The target is a KTSC domain-containing protein from Planctomycetia.

Target sequence: MIGDIDHEVSYEPVASSNVHSIGYRVSDHSLFVWFKNDAGAVTHRVIYYDVPSHVYLGLRTAASKGKFLDANVKKAGFKFSYF

Starting binder: GLSEEDFELLMQAVQDLRDSLRLAASPGPSEEERERVARYGTPEAIREIRRNLKRAIREMADPENAELVRQIDRAVDAGDLDRAEELIRILYAQ

Structure prediction before any mutation:
């Protein structure tokens, strides 16, 4: 619990071909994304730093979370790490 | 109703909009502030913040609160963010 990079994060599963789950920590504006393969197995997990709350709200309500993530998070150039 | 987590997210997003409107209206002279204006203070950025906030409120609110949601939408569009925050607190109390 303490010491995990995603401490206090509640994950929401998403309907997507390549995104498994998303989560957000308001206290430090960290966006957490679990990616998956075609079999549904998690392949990697990414923390995106300094992502404004409104971007997360957009991701959460997007019709295609994968397309939203590409355009508004990945291509927006937020710093990130694998965890 | 609105969970505590969702309430906190909405209130932070209202603050995001307030910050962007401030950046657009009175940009600082530093290189750092010019970069922030270009990213968060453009009409497109502000329009996107408004859209995401309004969509989230509509999805999070119970259908019986439709009139309250319409009032929040109008406050957000008008830039009356103190009013928007007040109304979101009322929504949370439902």
């Amino acid at each position: 619990m303490i010491g995990d990079i995603d401490h206090e994060v509640s994950y929401e599963p998403v309907a997507s071909s390549n995104v498994h789950s998303i989560g957000y920590r308001v206290s430090d504006h960290s966006l957490f994304v679990w990616f998956k393969n075609d079999a549904g197995a998690v392949t990697h997990r990414v923390i995106y730093y300094d992502v404004p709350s409104h971007v997360y709200l957009g991701l959460r309500t997007a019709a295609s979370k994968g397309k939203f993530l590409d355009a508004n998070v990945k291509k927006a150039g937020f710093k990130f790490s694998y965890f | 109703g609105l969970s505590e987590e969702d309430f906190e997210l909405l209130m932070q997003a209202v603050q995001d909009l307030r910050d962007s409107l401030r950046l657009a209206a009175s940009p600082g002279p530093s290189e750092e502030e010019r970069e922030r204006v270009a990213r968060y203070g453009t009409p497109e950025a502000i329009r996107e913040i408004r859209r995401n906030l309004k969509r989230a409120i509509r999805e999070m609110a119970d259908p019986e609160n439709a009139e309250l949601v319409r009032q929040i939408d109008r406050a957000v569009d008008a830039g009356d963010l103190d009013r928007a925050e007040e109304l979101i607190r009322i929504l949370y109390a439902q």

Every structure and binding effect described here is computed, and none has been measured.

## Positions 13 and 48

In the starting binder, A13 rests against the target's H54, while E48 grazes its N72. Should I prioritize A13->L with E48->H? No, the prediction is far worse, and the starting design remains the current lead. No reliable bound arrangement emerges. Leucine may be too large for the space beside H54, but either substitution could be responsible.

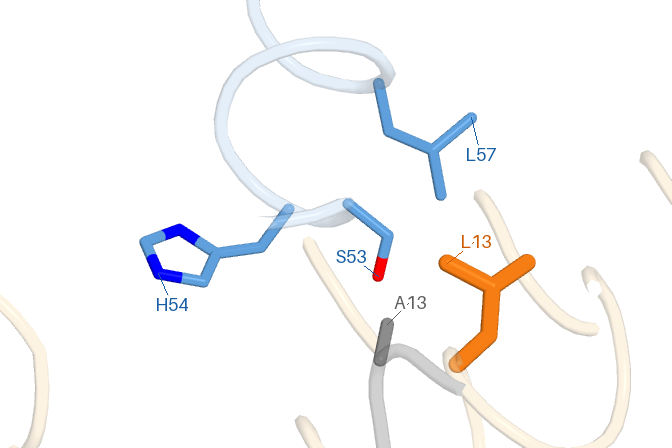
A13->L near the target's S53, H54 and L57, with the old side chain in gray, the new one in orange and target residues in blue. Throughout, dashed lines are the polar contacts of just the one model drawn; the text counts only contacts that most of the models share.

## Position 8

The binder's E8, on helix 1, has no lasting contact with the target. Does binding survive E8->A intact? Yes, predicted binding is about the same, so the current lead stays. Alanine only brushes the target's V26, and the glutamate seems dispensable.

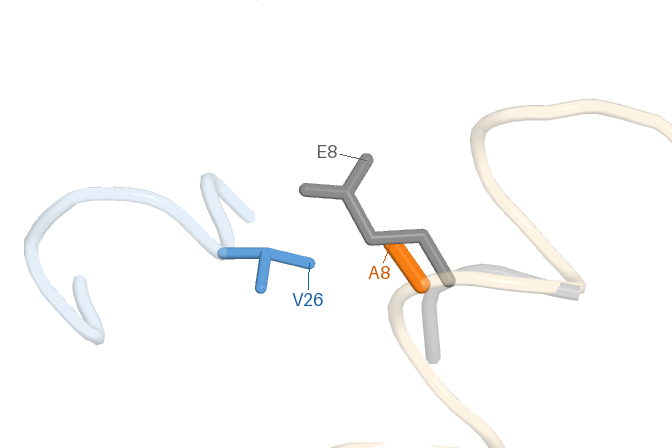
E8->A beside the target's V26.

## Positions 5 and 55

The binder's E5 skims the target's S10 and Y24, and R55, on helix 3, leans on its T61. Which direction does binding move with E5->R and R55->K? Upward in the model, making this the current lead. R5 hydrogen-bonds to the backbone of Y24, while K55 stays against T61 and bonds to its backbone. Both side chains are flexible donors suited to reaching exposed carbonyls, though their contributions can't be separated.

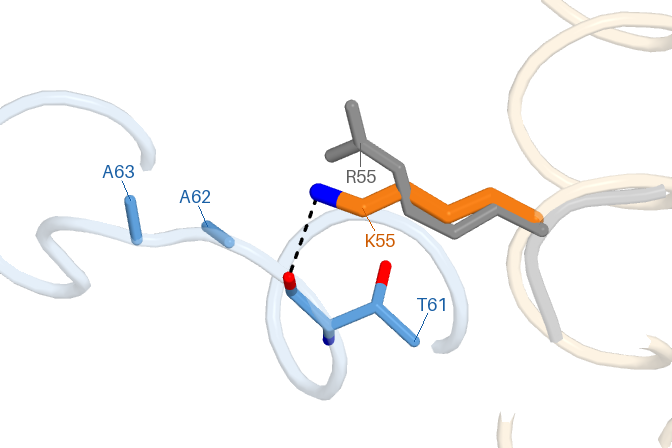
R55->K with the target's T61, A62 and A63.

## Positions 10 and 48

The binder's L10 and E48 lightly touch the target's L57 and N72, respectively. Do L10->F and E48->T bring a gain of affinity? No, predicted affinity is essentially unchanged, and neither is kept. F10 settles against L57 and T48 grazes the target's H54, but the binder's D16 loses its hydrogen bonds to the target backbone at S53 and H54. The gains and losses may cancel.

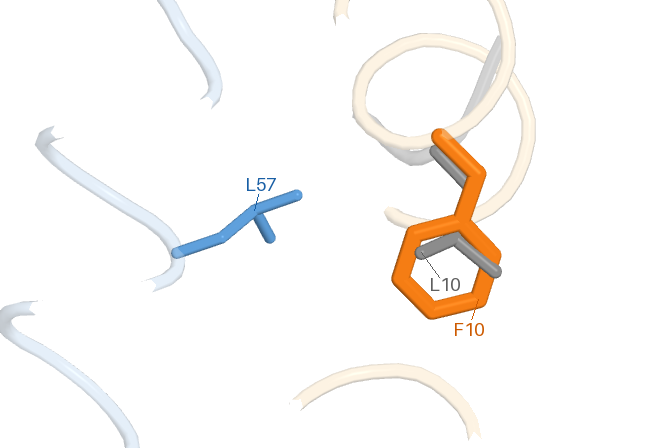
L10->F next to the target's L57.

## Position 6

The binder's D6 forms a salt bridge with the target's R60. Should I prioritize D6->E? No, modelled binding falls, so aspartate stays. Glutamate still makes the bridge, so charge alone doesn't explain the result. Its extra length may shift the fit, since the binder's N52 no longer rests against the target's H54.

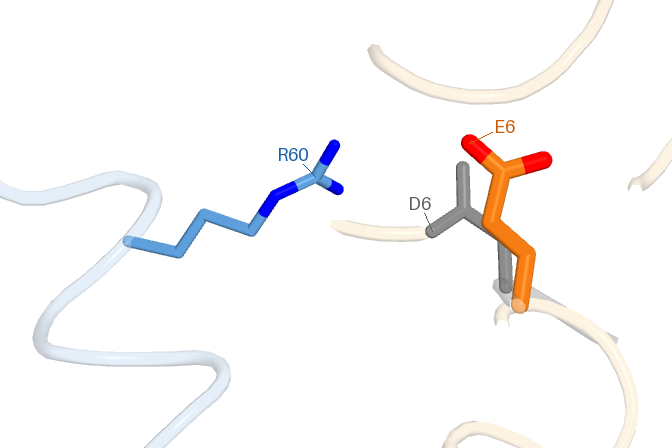
D6->E and the target's R60.

## Position 37

V37, on the binder's helix 2, makes no consistent contact with the target. Does binding survive V37->K intact? Yes, the prediction hardly moves, and the current lead is retained. Lysine finds no partner either, as expected for a position outside the interface.

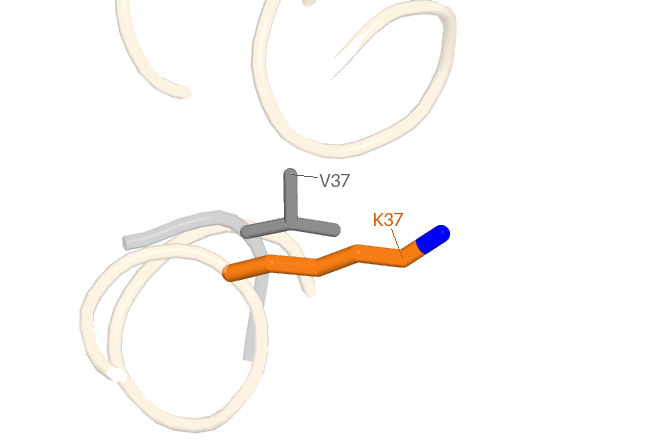
V37->K, with no target residue near enough to draw.

## Positions 12 and 59

The binder's Q12 lies against the target's V26 and S53, and E59 against its T61. Which way does binding move with Q12->E and E59->S? It is predicted to rise, and both join the current lead. E12 stays beside V26 and gains a hydrogen bond to the target's H29, while S59 nearly lets go of T61. A carboxylate is a good partner for histidine, which makes E12 a plausible cause, though it isn't tested alone.

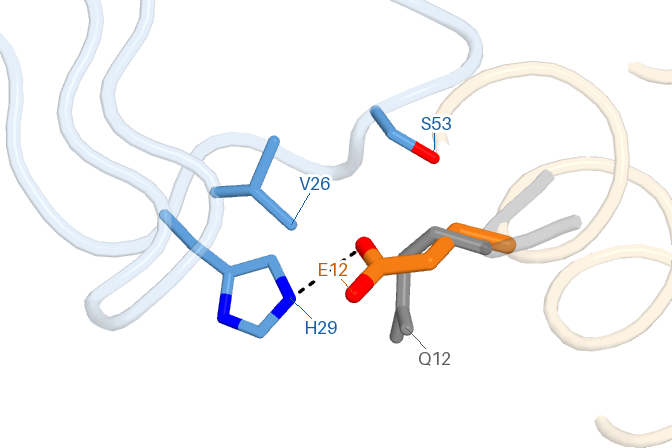
Q12->E among the target's V26, H29 and S53.

## Positions 9 and 39

The binder's L9 nestles among the target's Y24, V26, Y56 and L57. Its R39 hydrogen-bonds to the target backbone at A76 and lies against F78. Do L9->W and R39->F bring a gain of affinity? No, the computed result is far worse, and the pair is dropped. The model cannot place the binder with confidence. Tryptophan could overfill the hydrophobic pocket that leucine occupies, although this design alone can't assign the blame.

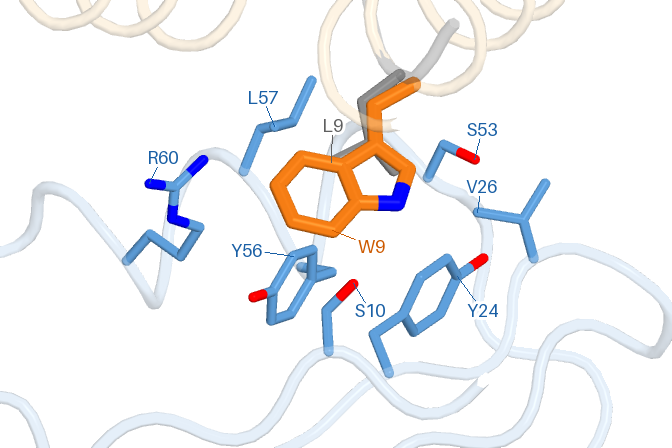
L9->W amid target residues including Y24, V26, Y56 and L57.

## Positions 6 and 55

The binder's D6 pairs with the target's R60, and K55 rests on its T61. Should I prioritize D6->R with K55->Y? No, predicted binding drops sharply, and the current lead stands. Y55 keeps only a light touch on T61, and R6 puts a positive charge beside R60. Trading a salt bridge for repulsion is the likeliest cause.

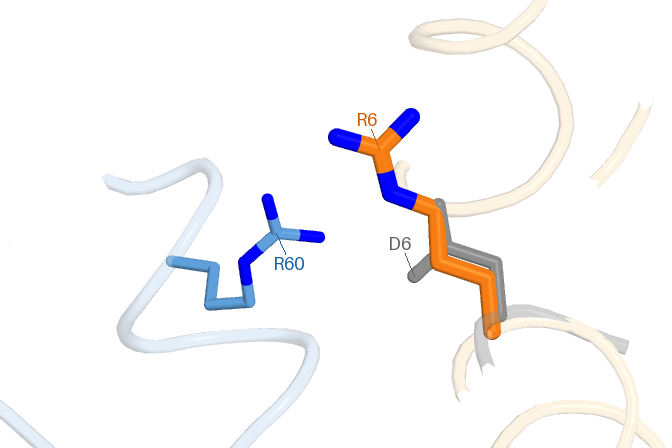
D6->R near the target's R60.

## Positions 39 and 56

The binder's R39 reaches the target's A76 and F78, while A56 sits against its L57. Does binding survive R39->Y and A56->V intact? No, it weakens greatly in the model, so neither is kept. Y39 gives up the arginine's contacts and merely brushes the target's H54. V56 still meets L57, but the binder's D16 and K55 ease away from H54 and T61. Branched valine may be wedging the surfaces apart, though the tyrosine could also contribute.

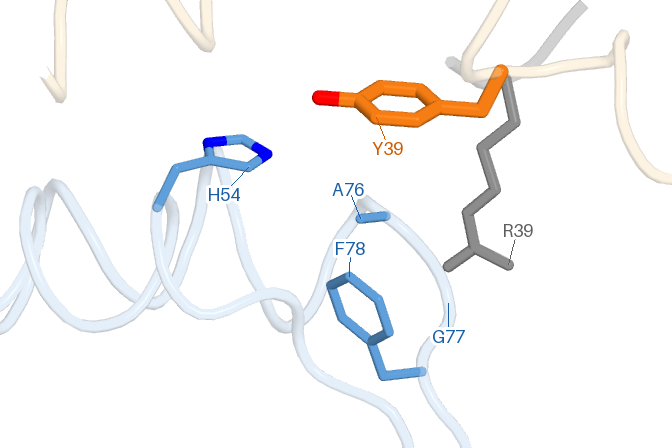
R39->Y with the target's H54, A76, G77 and F78.

## Positions 5 and 56

The binder's R5 bonds to the backbone of the target's Y24, and A56 contacts its L57. Which direction does binding move with R5->V and A56->S? Downward, by prediction, leaving the current lead in place. Valine's side chain cannot hydrogen-bond and only skims the target's V26. Serine keeps the L57 contact but sets a polar group against a greasy one. Either could account for the decline.

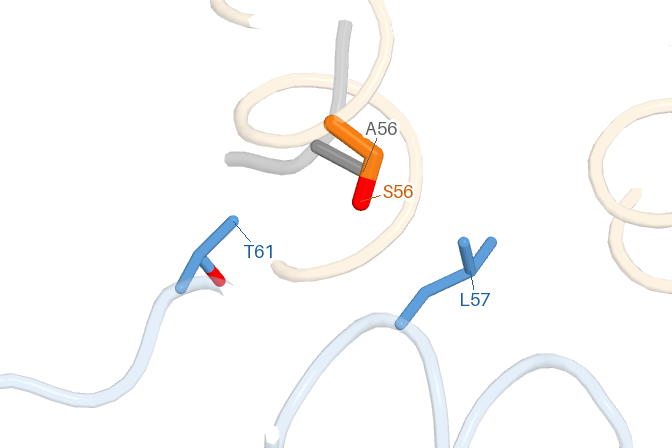
A56->S beside the target's L57 and T61.

## Position 55

The binder's K55 lies along the target's T61. Is K55->L a gain-of-affinity substitution? No, computed affinity is about level, and lysine stays. Leucine makes only faint contact with T61, which suggests that little depends on this interaction.

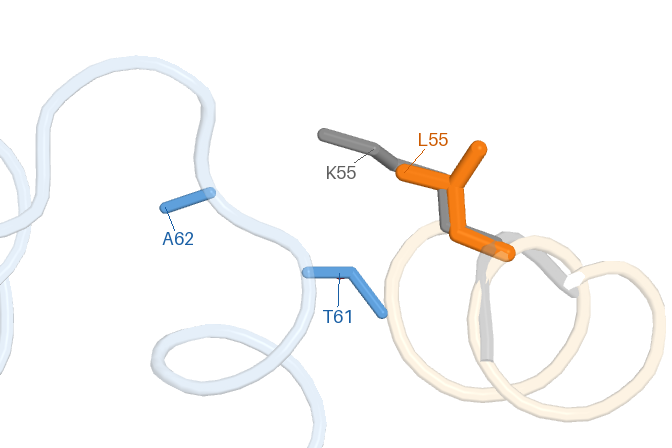
K55->L near the target's T61 and A62.

## Position 39

The binder's R39 bonds to the target backbone at A76 and touches F78. Should I prioritize R39->F by itself? There is no particular reason to: predicted binding is about the same, and the current lead holds. Phenylalanine makes no persistent target contact, so the arginine's interactions appear optional. That points to L9->W as the main problem in the earlier pairing, and adds suspicion to A56->V.

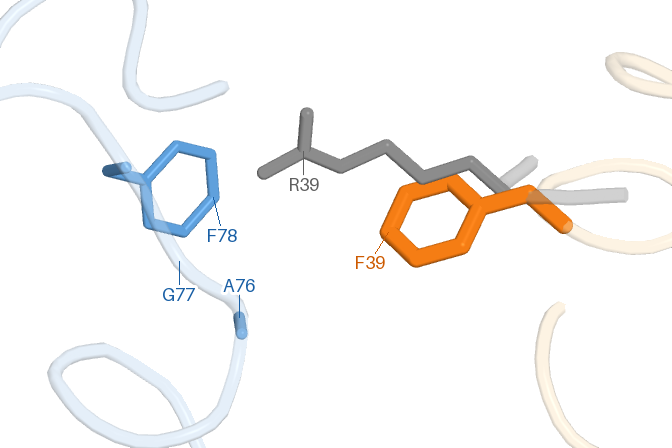
R39->F with the target's A76, G77 and F78.

## Position 55 again

The binder's K55 contacts the target's T61. Does binding survive the reversal K55->R intact? Yes, it is modelled as roughly equal, so lysine is retained. Arginine hydrogen-bonds to both the backbone and side chain of T61, without evident benefit. This suggests that E5->R supplied most of the earlier gain from that pair.

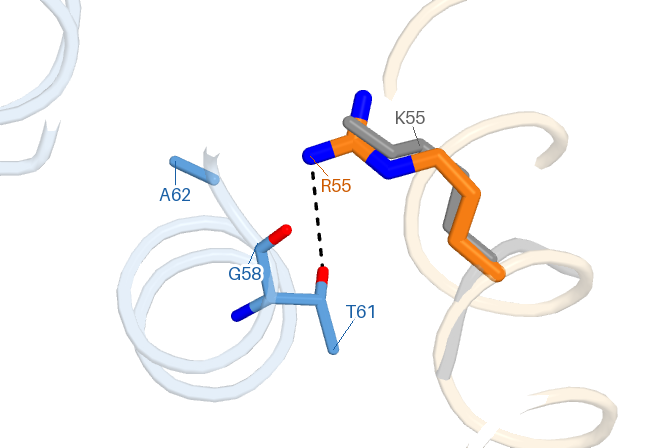
K55->R alongside the target's G58, T61 and A62.

## Positions 40 and 60

The binder's Y40 grazes the target's P52 and F78, and M60 grazes its L57 and R60. Where does binding go with Y40->I and M60->F? It stays flat in the prediction, and neither is adopted. F60 presses more fully against L57 and R60, while I40 loses touch with the target and the binder's R39 loses its bond to A76. These peripheral changes may offset each other.

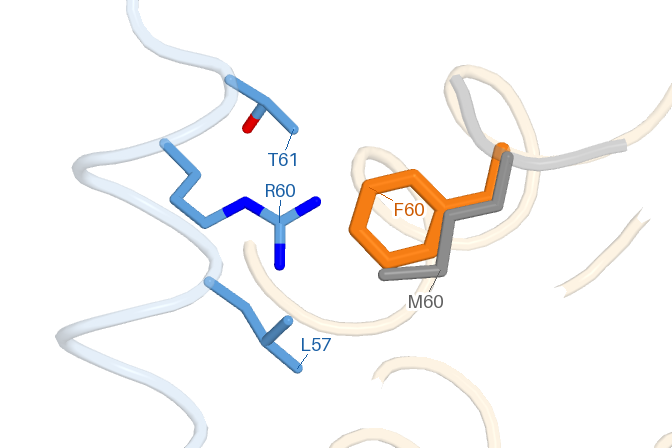
M60->F near the target's L57, R60 and T61.

## Position 48

The binder's E48, on helix 3, only brushes the target's H54 and N72. Is E48->F a gain-of-affinity substitution? Yes, predicted affinity improves, and this becomes the current lead. The ring fits against the target's H54, F68 and N72, probably covering a partly aromatic surface that glutamate left unused. The binder's E12 and D16 also gain hydrogen bonds to the target's S53 and H54, respectively, although its N52 loses some contact with H54.

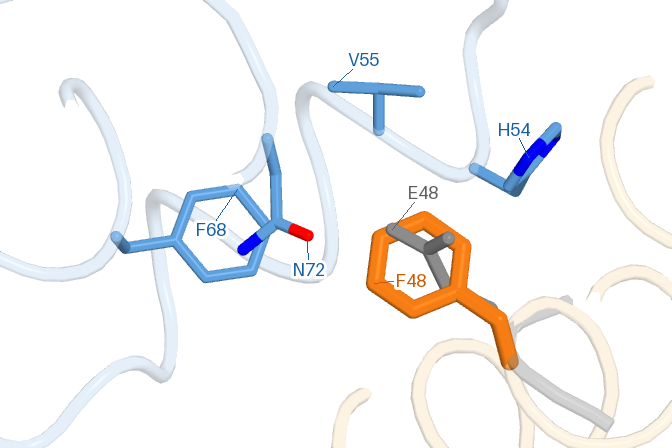
E48->F among the target's H54, V55, F68 and N72.

## Positions 5 and 48

The binder's R5 bonds to the target backbone at Y24, despite lying near the like-charged R60. Its F48 covers the target's H54, F68 and N72. Should I prioritize R5->Q with F48->M? No, computed binding falls, and both are discarded. Q5 preserves the backbone bond, whereas M48 loses F68 and only skims the target's H54, V55 and N72. Losing the broad, flat ring is the more likely cause.

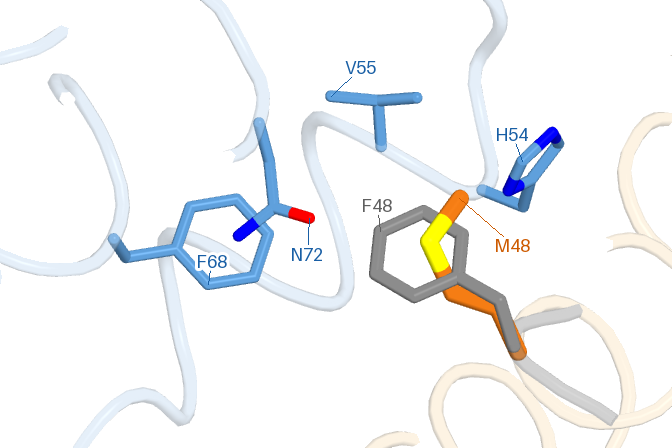
F48->M with the target's H54, V55, F68 and N72.

## Position 49

The binder's I49 sits against the target's H54. Does binding survive I49->F intact? No, it is predicted to weaken, so isoleucine stays. F49 still meets H54, but the binder's D16 loses its hydrogen bond and close fit there, and E12 loses its bond to the target's S53. The larger ring probably crowds an already well-surrounded histidine.

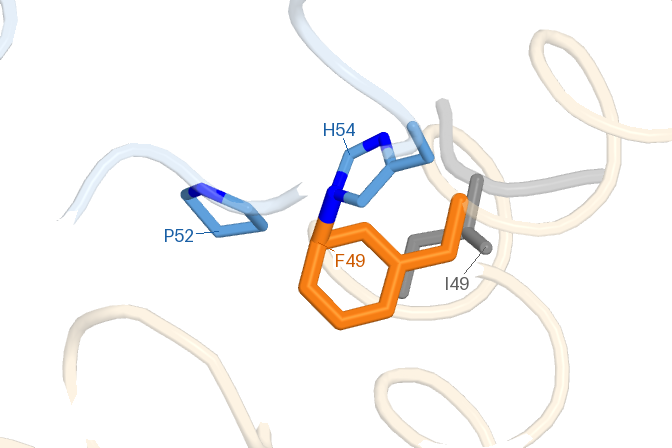
I49->F beside the target's P52 and H54.

## What this target wants

The best design carries E5->R, Q12->E, E48->F, R55->K and E59->S. It is predicted to bind far better than the start, with a confidently modelled interface.

Final binder: GLSERDFELLMEAVQDLRDSLRLAASPGPSEEERERVARYGTPEAIRFIRRNLKKAIRSMADPENAELVRQIDRAVDAGDLDRAEELIRILYAQ

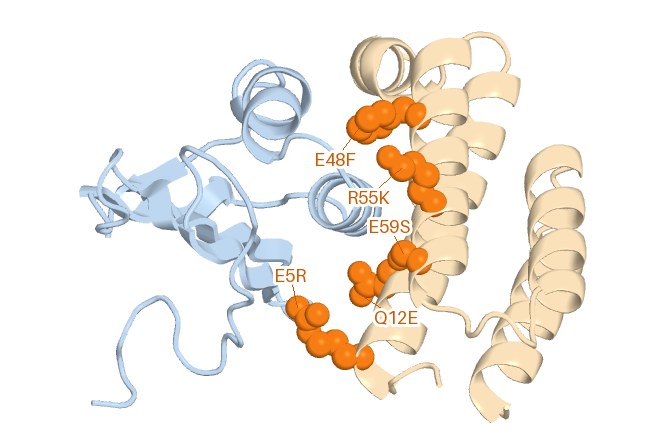
The final complex, with the target in pale blue, the binder in pale orange and side chains that differ from the start as orange spheres.

The predictions favor a snug fit from binder helices 1 and 3. Binder L9 fills the pocket formed by the target's Y24, V26, Y56 and L57, and a small A56 adjoins L57. The binder's A13, D16, I49 and N52 gather around the target's H54, with an aromatic ring at binder position 48 extending the contact to F68 and N72.

Around that core, the models prefer a long hydrogen-bond donor at binder position 5 for the target's Y24 backbone, aspartate at 6 for its R60, and probably glutamate at 12 for its H29 and S53. Binder positions 8, 37, 39 and 55 each tolerate change, and extra contacts at 10 or 60 bring no clear benefit in the pairs tried.

The predictions argue against a longer acid or a positive charge at binder position 6, and against more bulk at 9 or 49. Enlarging 13 or 56 also looks risky, though that evidence comes only from paired substitutions.